# A minibinder against a periplasmic protein from Neisseriaceae

Target sequence: MNKKTALLAALALTAAVHTASAKDIKIQENSAGLDETLTQNLANTAVSMGVKEPLTIKKSGDGVSISGSNATRCNIKLNDGKIAGVSCK

Starting binder sequence: SPEERSLIRQLTVLKKQLEAAHKAGEKTLSKSVLSNIDMIISLIEALIKRPSIPDMKRAIALARRVLREVT

This is the structural model for those sequences.
Amino acid sequence: MNKKTALLAALALTAAVHTASAKDIKIQENSAGLDETLTQNLANTAVSMGVKEPLTIKKSGDGVSISGSNATRCNIKLNDGKIAGVSCK
Amino acid sequence: SPEERSLIRQLTVLKKQLEAAHKAGEKTLSKSVLSNIDMIISLIEALIKRPSIPDMKRAIALARRVLREVT
Repeated sequence: MNKKTALLAALALTAAVHTASAKDIKIQENSAGLDETLTQNLANTAVSMGVKEPLTIKKSGDGVSISGSNATRCNIKLNDGKIAGVSCK
Repeated sequence: SPEERSLIRQLTVLKKQLEAAHKAGEKTLSKSVLSNIDMIISLIEALIKRPSIPDMKRAIALARRVLREVT
């Protein structure tokens, strides 16, 4: 039943996307003290900007520094819960 | 630079599209999706103020992906 194997693989990938949703980003350390919604949005942004899980989120000046398992690191300045500056290197 | 100006123009268009998607989806999209759209709009605004070509390219890709998901 090789035709159905391809369909099942596609469905399995869809299910894996649900399991690995952006809200389930692995954070190994978070010392920034921000509310959960803001933390999840910043984590999602950092991953989209190239930081690989698991994340380390630290308070840094007026914002946060987010790093992970790769070399990319994002410095995000915050003002009233909004991004006021970003640099991902 | 010409590349910076081109990316800023693309981000400006994407910001307007995200604002329209937020308004159109206020009653149908989840609060978490709406909050994420607002975060991306603020990211775009920050990059227009202090452009960075690599960051702008990644933000463009992110904004386009989110627009596909919500429209």

Every structure and every effect on binding described here is a computed prediction, not a measurement.

## Helices 2 and 3 along the target's terminal strand

The first candidate carries N36->V in binder helix 2 and D55->E in helix 3, and the calculation strongly disfavors it against its parent, the starting design. In the parent, N36 only grazes target N41, while D55 rests against target M49 and C88 and hydrogen bonds to the C88 backbone. Glutamate keeps the charge but may overreach that bond. The candidate cannot be placed reliably on the target, however, so neither substitution can be singled out.

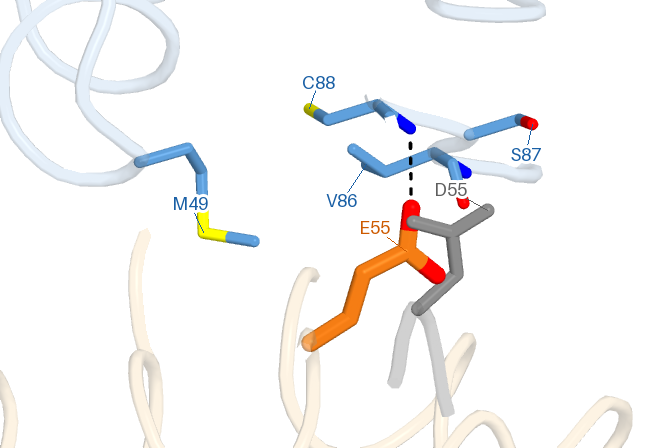
D55->E beside target M49 and C88, with the old side chain in gray, the new one in orange and target residues in blue. Here and below, any dashes link polar atoms that lie close in one sampled model; the text goes by what most predictions agree on, which may be fewer bonds.

A46->L with D55->N is also heavily disfavored. Binder A46 sits against target G85, where the absence of a side chain lets the helix approach the strand closely. Leucine may crowd that spot, and asparagine removes the charge beside target C88, but no dependable binding arrangement emerges to test either idea.

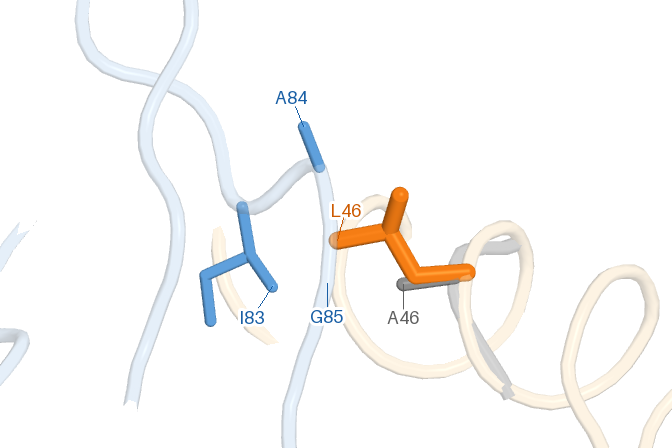
A46->L, overlaid on the parent's pose, near target I83, A84 and G85.

Pairing S32->A with L47->A gives a candidate that the calculation disfavors by a wide margin. Binder S32 has no lasting contact, whereas L47 lies against target V86. Shortening this hydrophobic side chain seems the likelier cost, although the candidate's placement is uncertain.

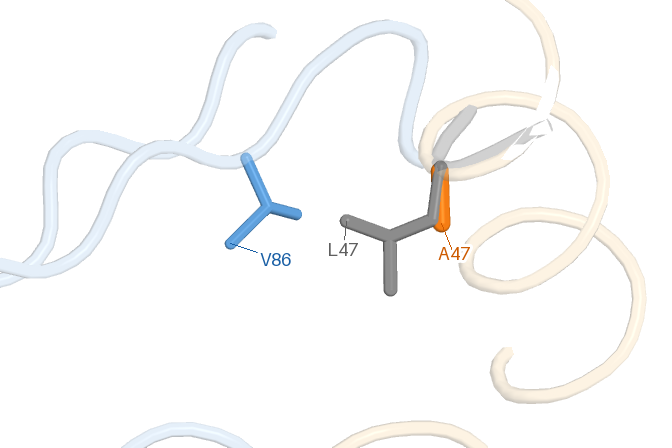
L47->A opposite target V86.

The calculation strongly disfavors S32->W with A59->L. These positions offer little in the parent, with only a glancing contact between binder A59 and target M49. Enlarging both leaves no credible docked structure, and the old contacts do not explain why.

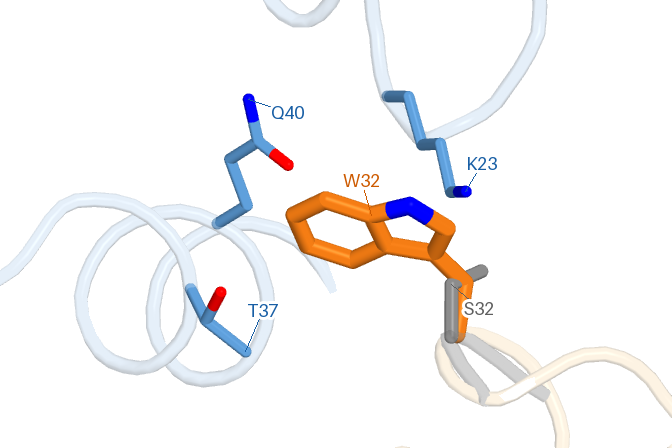
S32->W, overlaid on the parent's pose, with target K23, T37 and Q40.

A46->I together with L62->A is sharply disfavored. Binder I46 reaches target I83 and A84 as well as G85, and A62 still touches target S48. Nearby, binder L43 gains target M49, but both L43 and S42 let go of target I83, which costs a backbone hydrogen bond. The branched isoleucine may be wedging helix 2 away from the strand.

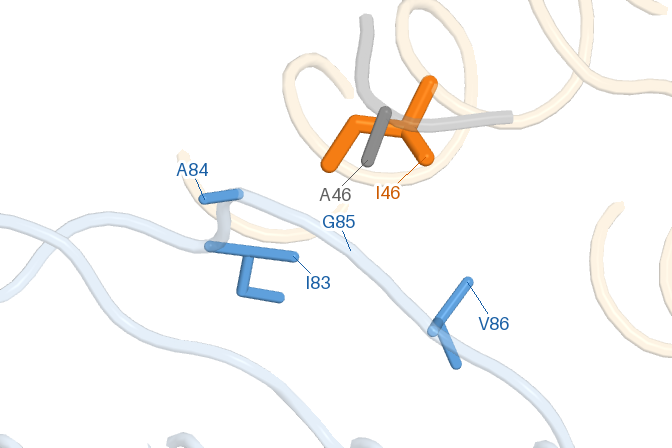
A46->I against target I83, A84, G85 and V86.

The next candidate, L43->I with R65->E, is far less favored than the parent. Binder L43 normally bridges target I83 and V86, and R65 hydrogen bonds to target S48. Moving the branch point could spoil the first fit and reversing the charge could disrupt the second, but the new complex is too uncertain to tell.

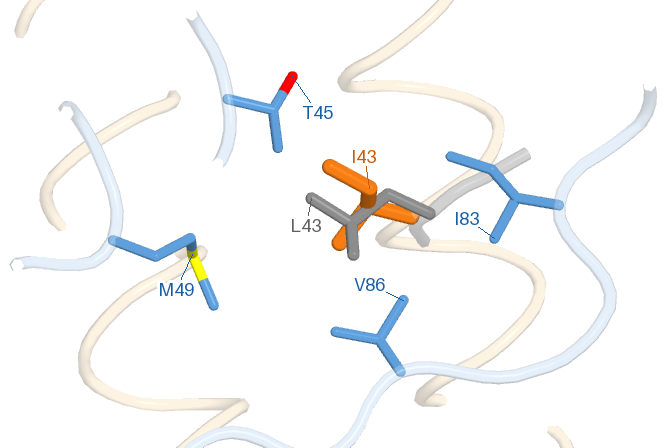
L43->I among target T45, M49, I83 and V86.

With L43->M and L47->K, the calculation again strongly prefers the parent. Both binder leucines cover target V86, and the candidate finds no settled position without them. A flexible methionine and a charged lysine are plausibly a poor cover for this nonpolar patch.

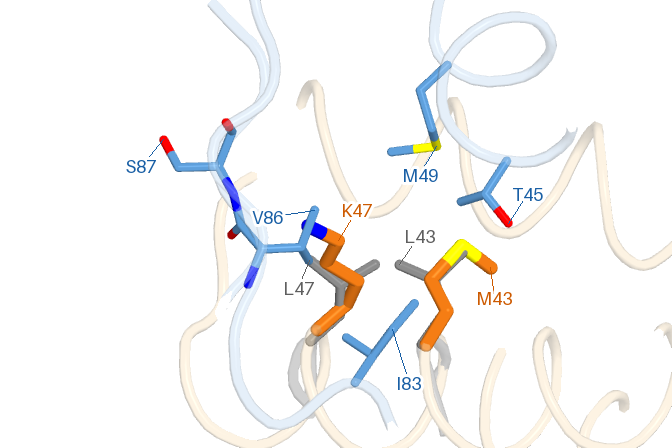
L43->M and L47->K, overlaid on the parent's pose, near target M49, I83 and V86.

S32->Y combined with S42->Q is heavily disfavored. Binder Y32 picks up target Q40, while Q42 keeps the serine's contacts with target I83, including the backbone hydrogen bond, and adds K82. Yet the binder shifts, and its L43 loses target I83. The added peripheral contacts apparently do not compensate for a disturbed hydrophobic center.

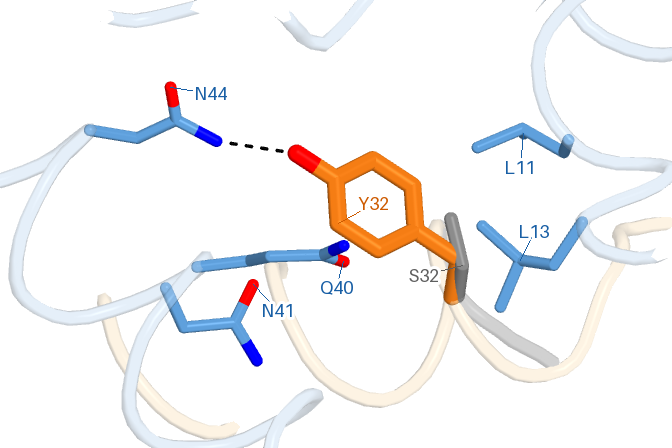
S32->Y near target Q40, N41 and N44, with the parent overlaid on the new pose.

The calculation disfavors L47->M with A59->K by a large margin. Methionine replaces the leucine on target V86, and lysine introduces a charge where alanine just reached target M49. Either could upset this nonpolar region, though there is no trustworthy pose to inspect.

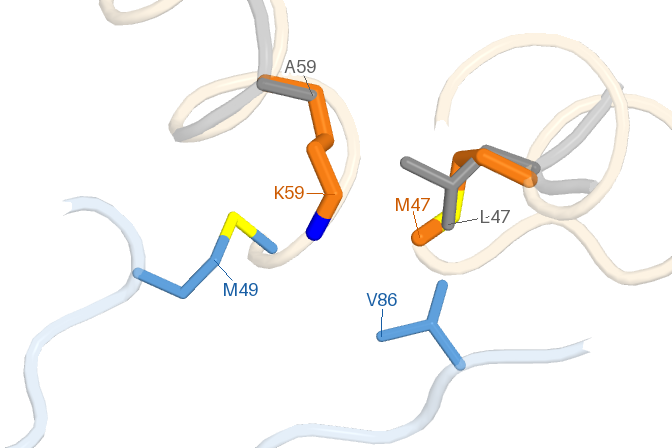
A59->K and L47->M, overlaid on the parent's pose, beside target M49 and V86.

## The polar rim and the strand backbone

S35->E with R65->E is strongly disfavored by the calculation. Binder S35 hydrogen bonds to target N41, but E35 merely brushes that residue and T37. Binder E65 loses the arginine's bond to target S48 and finds no other steady partner. Losing polar anchors on both helices is a reasonable explanation.

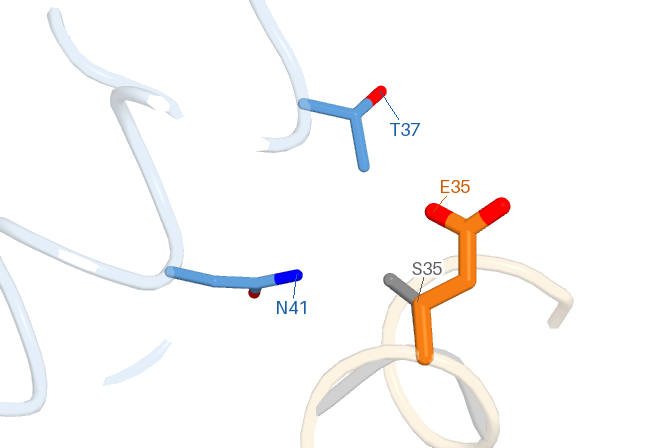
S35->E near target T37 and N41, with the parent overlaid on the new pose.

A candidate bearing S32->D and R65->M is likewise far less favored. Binder position 32 stays free of persistent contacts, and methionine cannot reproduce the arginine's hydrogen bond to target S48. That loss is the visible change, although the added negative charge may also matter.

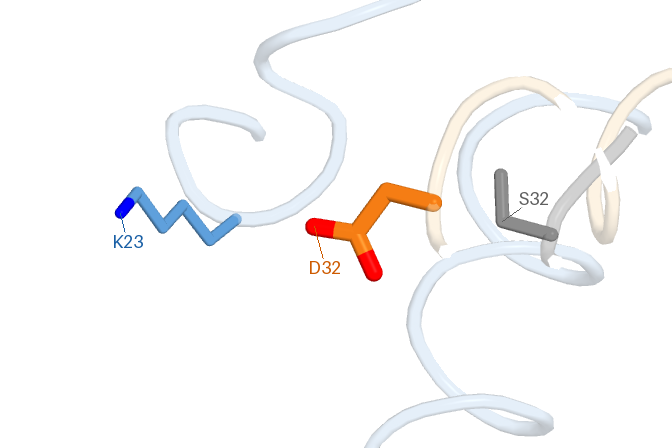
S32->D with target K23.

The calculation heavily disfavors S42->P with L47->V and gives the binder no reliable placement. Proline lacks the serine hydroxyl suited to bonding with the backbone of target I83, and it tends to distort a helix. Valine shortens the reach toward target V86, so both substitutions may loosen the fit along the strand.

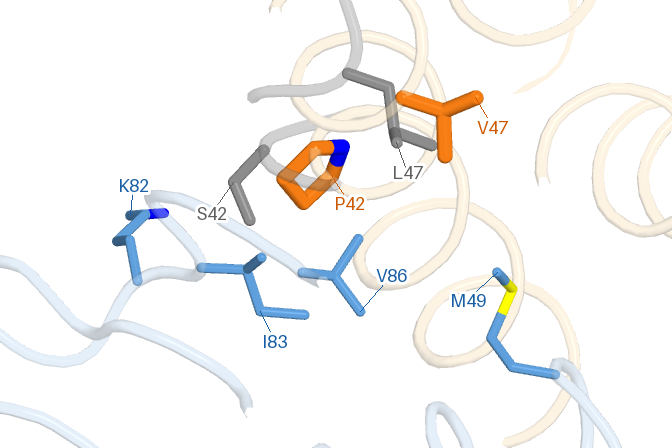
S42->P and L47->V alongside target K82, I83 and V86.

A46->V plus R65->H is strongly disfavored. Like isoleucine before it, binder V46 spreads from target G85 onto I83 and A84. Meanwhile H65 fails to hold target S48, and binder D55 loses its hydrogen bond to the target C88 backbone. Broader packing at position 46 again accompanies a lost backbone bond elsewhere, which suggests there is little spare room.

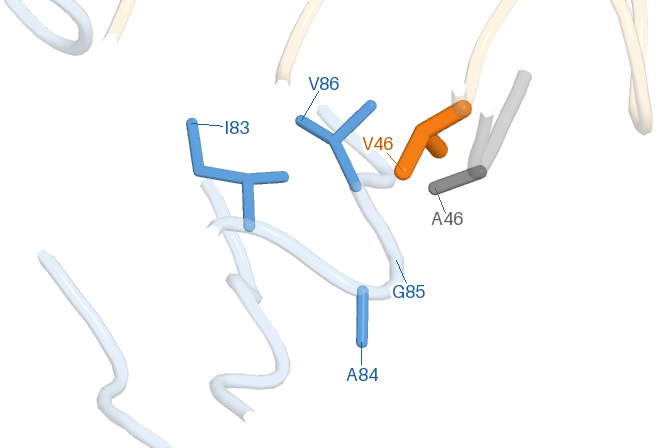
A46->V facing target I83, A84, G85 and V86.

## The target's helical face and its border with the strand

R58->H with L62->F, both in helix 3, is favored by the calculation. Binder H58 preserves the arginine's packing and backbone hydrogen bond at target M49. Where L62 met only target S48, the broad ring of F62 lies across N44, T45 and S48, and binder L43 also gains target M49. Fuller coverage of the target helix probably helps, though the substitutions are not tested separately. Both are carried forward in the new parent.

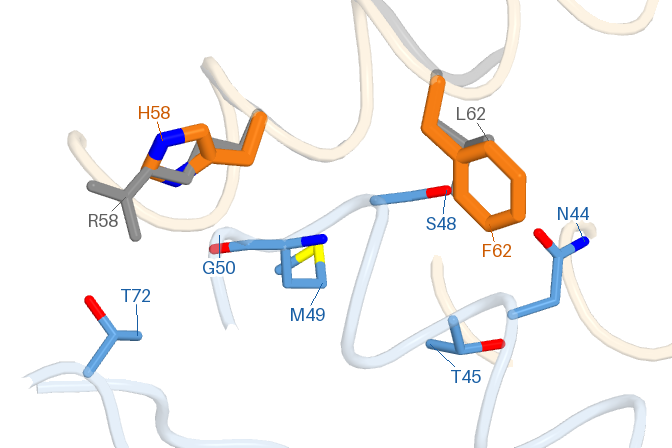
R58->H and L62->F against target N44, T45, S48 and M49.

Against this parent, S35->V with N36->H is sharply disfavored. Binder N36 now hydrogen bonds to target N44, and H36 extends this to bonding and packing with both N41 and N44. However, V35 has no hydroxyl to keep the serine's bond to target N41, and binder L43 loses target M49. As with the earlier glutamate, the result hints that serine's small polar side chain suits position 35.

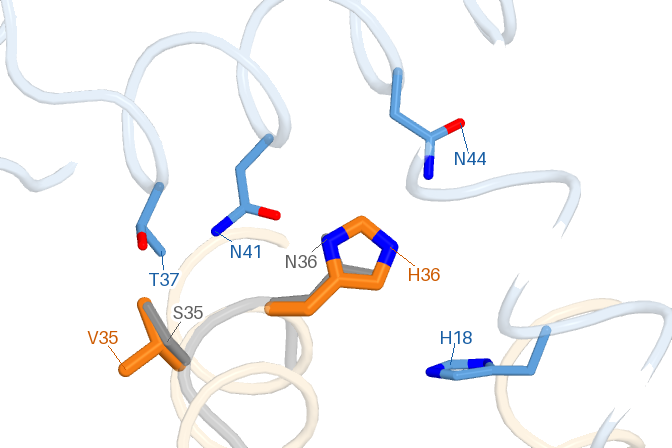
N36->H and S35->V near target T37, N41 and N44, with the parent overlaid on the new pose.

The calculation strongly disfavors L47->F with R65->T. Binder F47 keeps target V86 and adds M49, while binder L43 trades target M49 for T45. Binder M39 leaves target L42, binder S42 loses its bond to target I83, and T65 has no stable contact. The larger ring may displace helix 2, but the missing arginine bond to target S48 could also contribute.

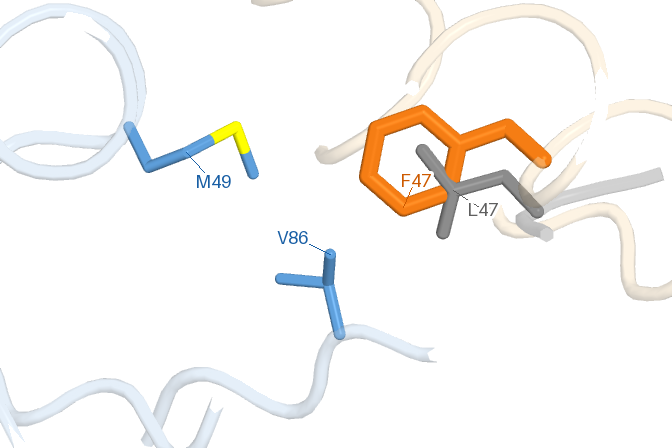
L47->F beside target M49 and V86.

D55->I with H58->D is disfavored by a wide margin. The parent's residues hydrogen bond to the backbones of target C88 and M49, respectively. An isoleucine side chain cannot form such a bond, and a charged aspartate cannot donate one as histidine can. Helix 3 may therefore lose its mooring, consistent with the lack of a well-defined complex.

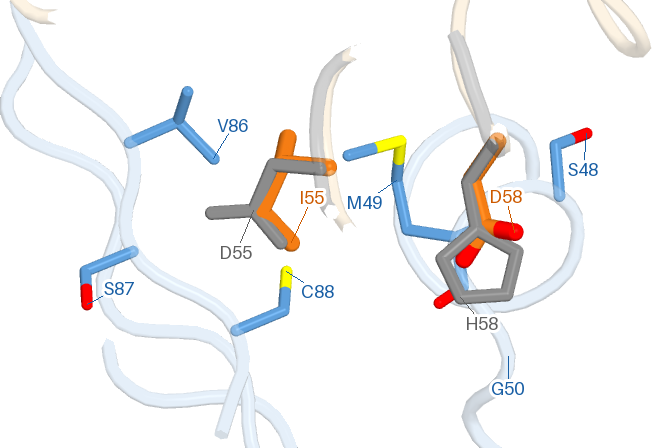
D55->I and H58->D, overlaid on the parent's pose, near target S48, M49 and C88.

The calculation favors N36->L with M39->F. Binder M39 lies against target N41, L42 and I83, and F39 keeps these while reaching L38 and L78. In exchange, binder L36 gives up the hydrogen bond to target N44, only skimming it and N41, and binder L43 loses target M49. The ring plausibly fills the hydrophobic space between the target's helix and strands, although its effect is not isolated. Both substitutions pass into the new parent.

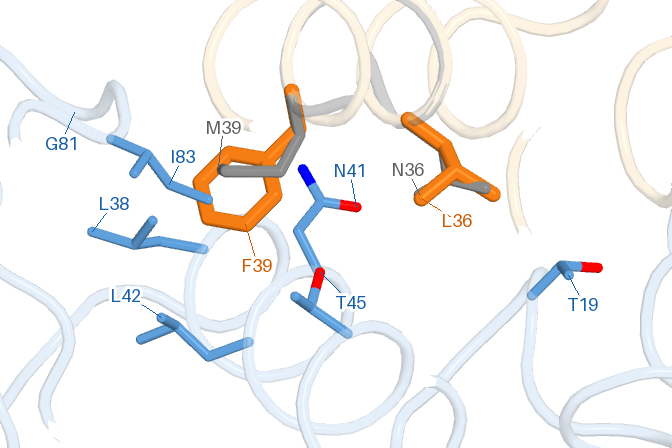
M39->F and N36->L near target L38, N41, L42 and I83, with the previous parent overlaid on the new pose.

F62->M with E69->Q is neither favored nor disfavored to any clear degree, so the parent stays. Binder M62 covers target N44, T45 and S48 just as phenylalanine does, while Q69 drops a faint contact with target L13. This suggests that position 62 needs reach across the helix more than aromatic character.

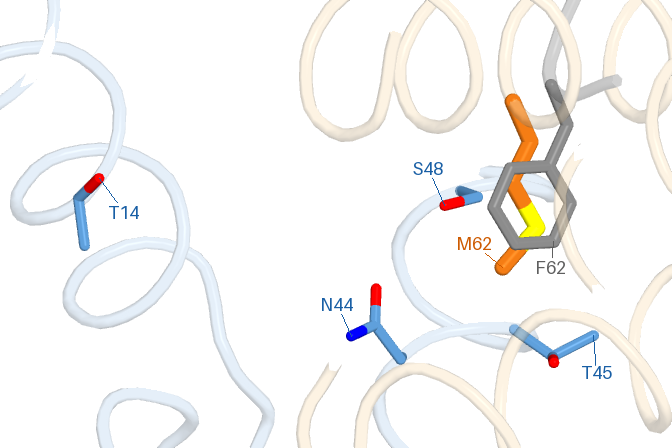
F62->M over target N44, T45 and S48.

## The assembled interface

The best design carries N36->L, M39->F, R58->H and L62->F. The calculation strongly favors it over the starting design and predicts its interface with confidence.

Final binder sequence: SPEERSLIRQLTVLKKQLEAAHKAGEKTLSKSVLSLIDFIISLIEALIKRPSIPDMKHAIAFARRVLREVT

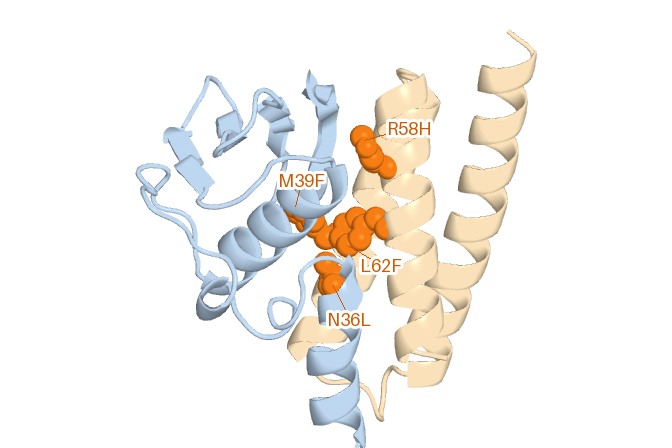
The whole final complex, with the target in pale blue, the binder in pale orange and the side chains introduced by N36->L, M39->F, R58->H and L62->F as orange spheres.

The predictions favor a binder with large nonpolar side chains at two sites. Binder F39 lies among target L38, L42, L78 and I83, while phenylalanine or methionine at binder position 62 spans target N44, T45 and S48. Along the strand, favored designs keep binder L43 and L47 over the patch formed by target I83 and V86, and a small A46 opposite target G85.

Around this core, the predictions favor hydrogen bonds from binder S35 to target N41, and from binder S42, D55 and H58 to the backbones of target I83, C88 and M49, respectively. Binder R65 also seems worth keeping, since every candidate replacing it is disfavored, although its bond to target S48 is not among the final contacts.

The changes to avoid appear to be extra bulk at binder position 46, replacement of the leucines facing the strand, and new rim contacts gained at the expense of these anchors. Because all substitutions come in pairs, each preference at a single position remains an inference.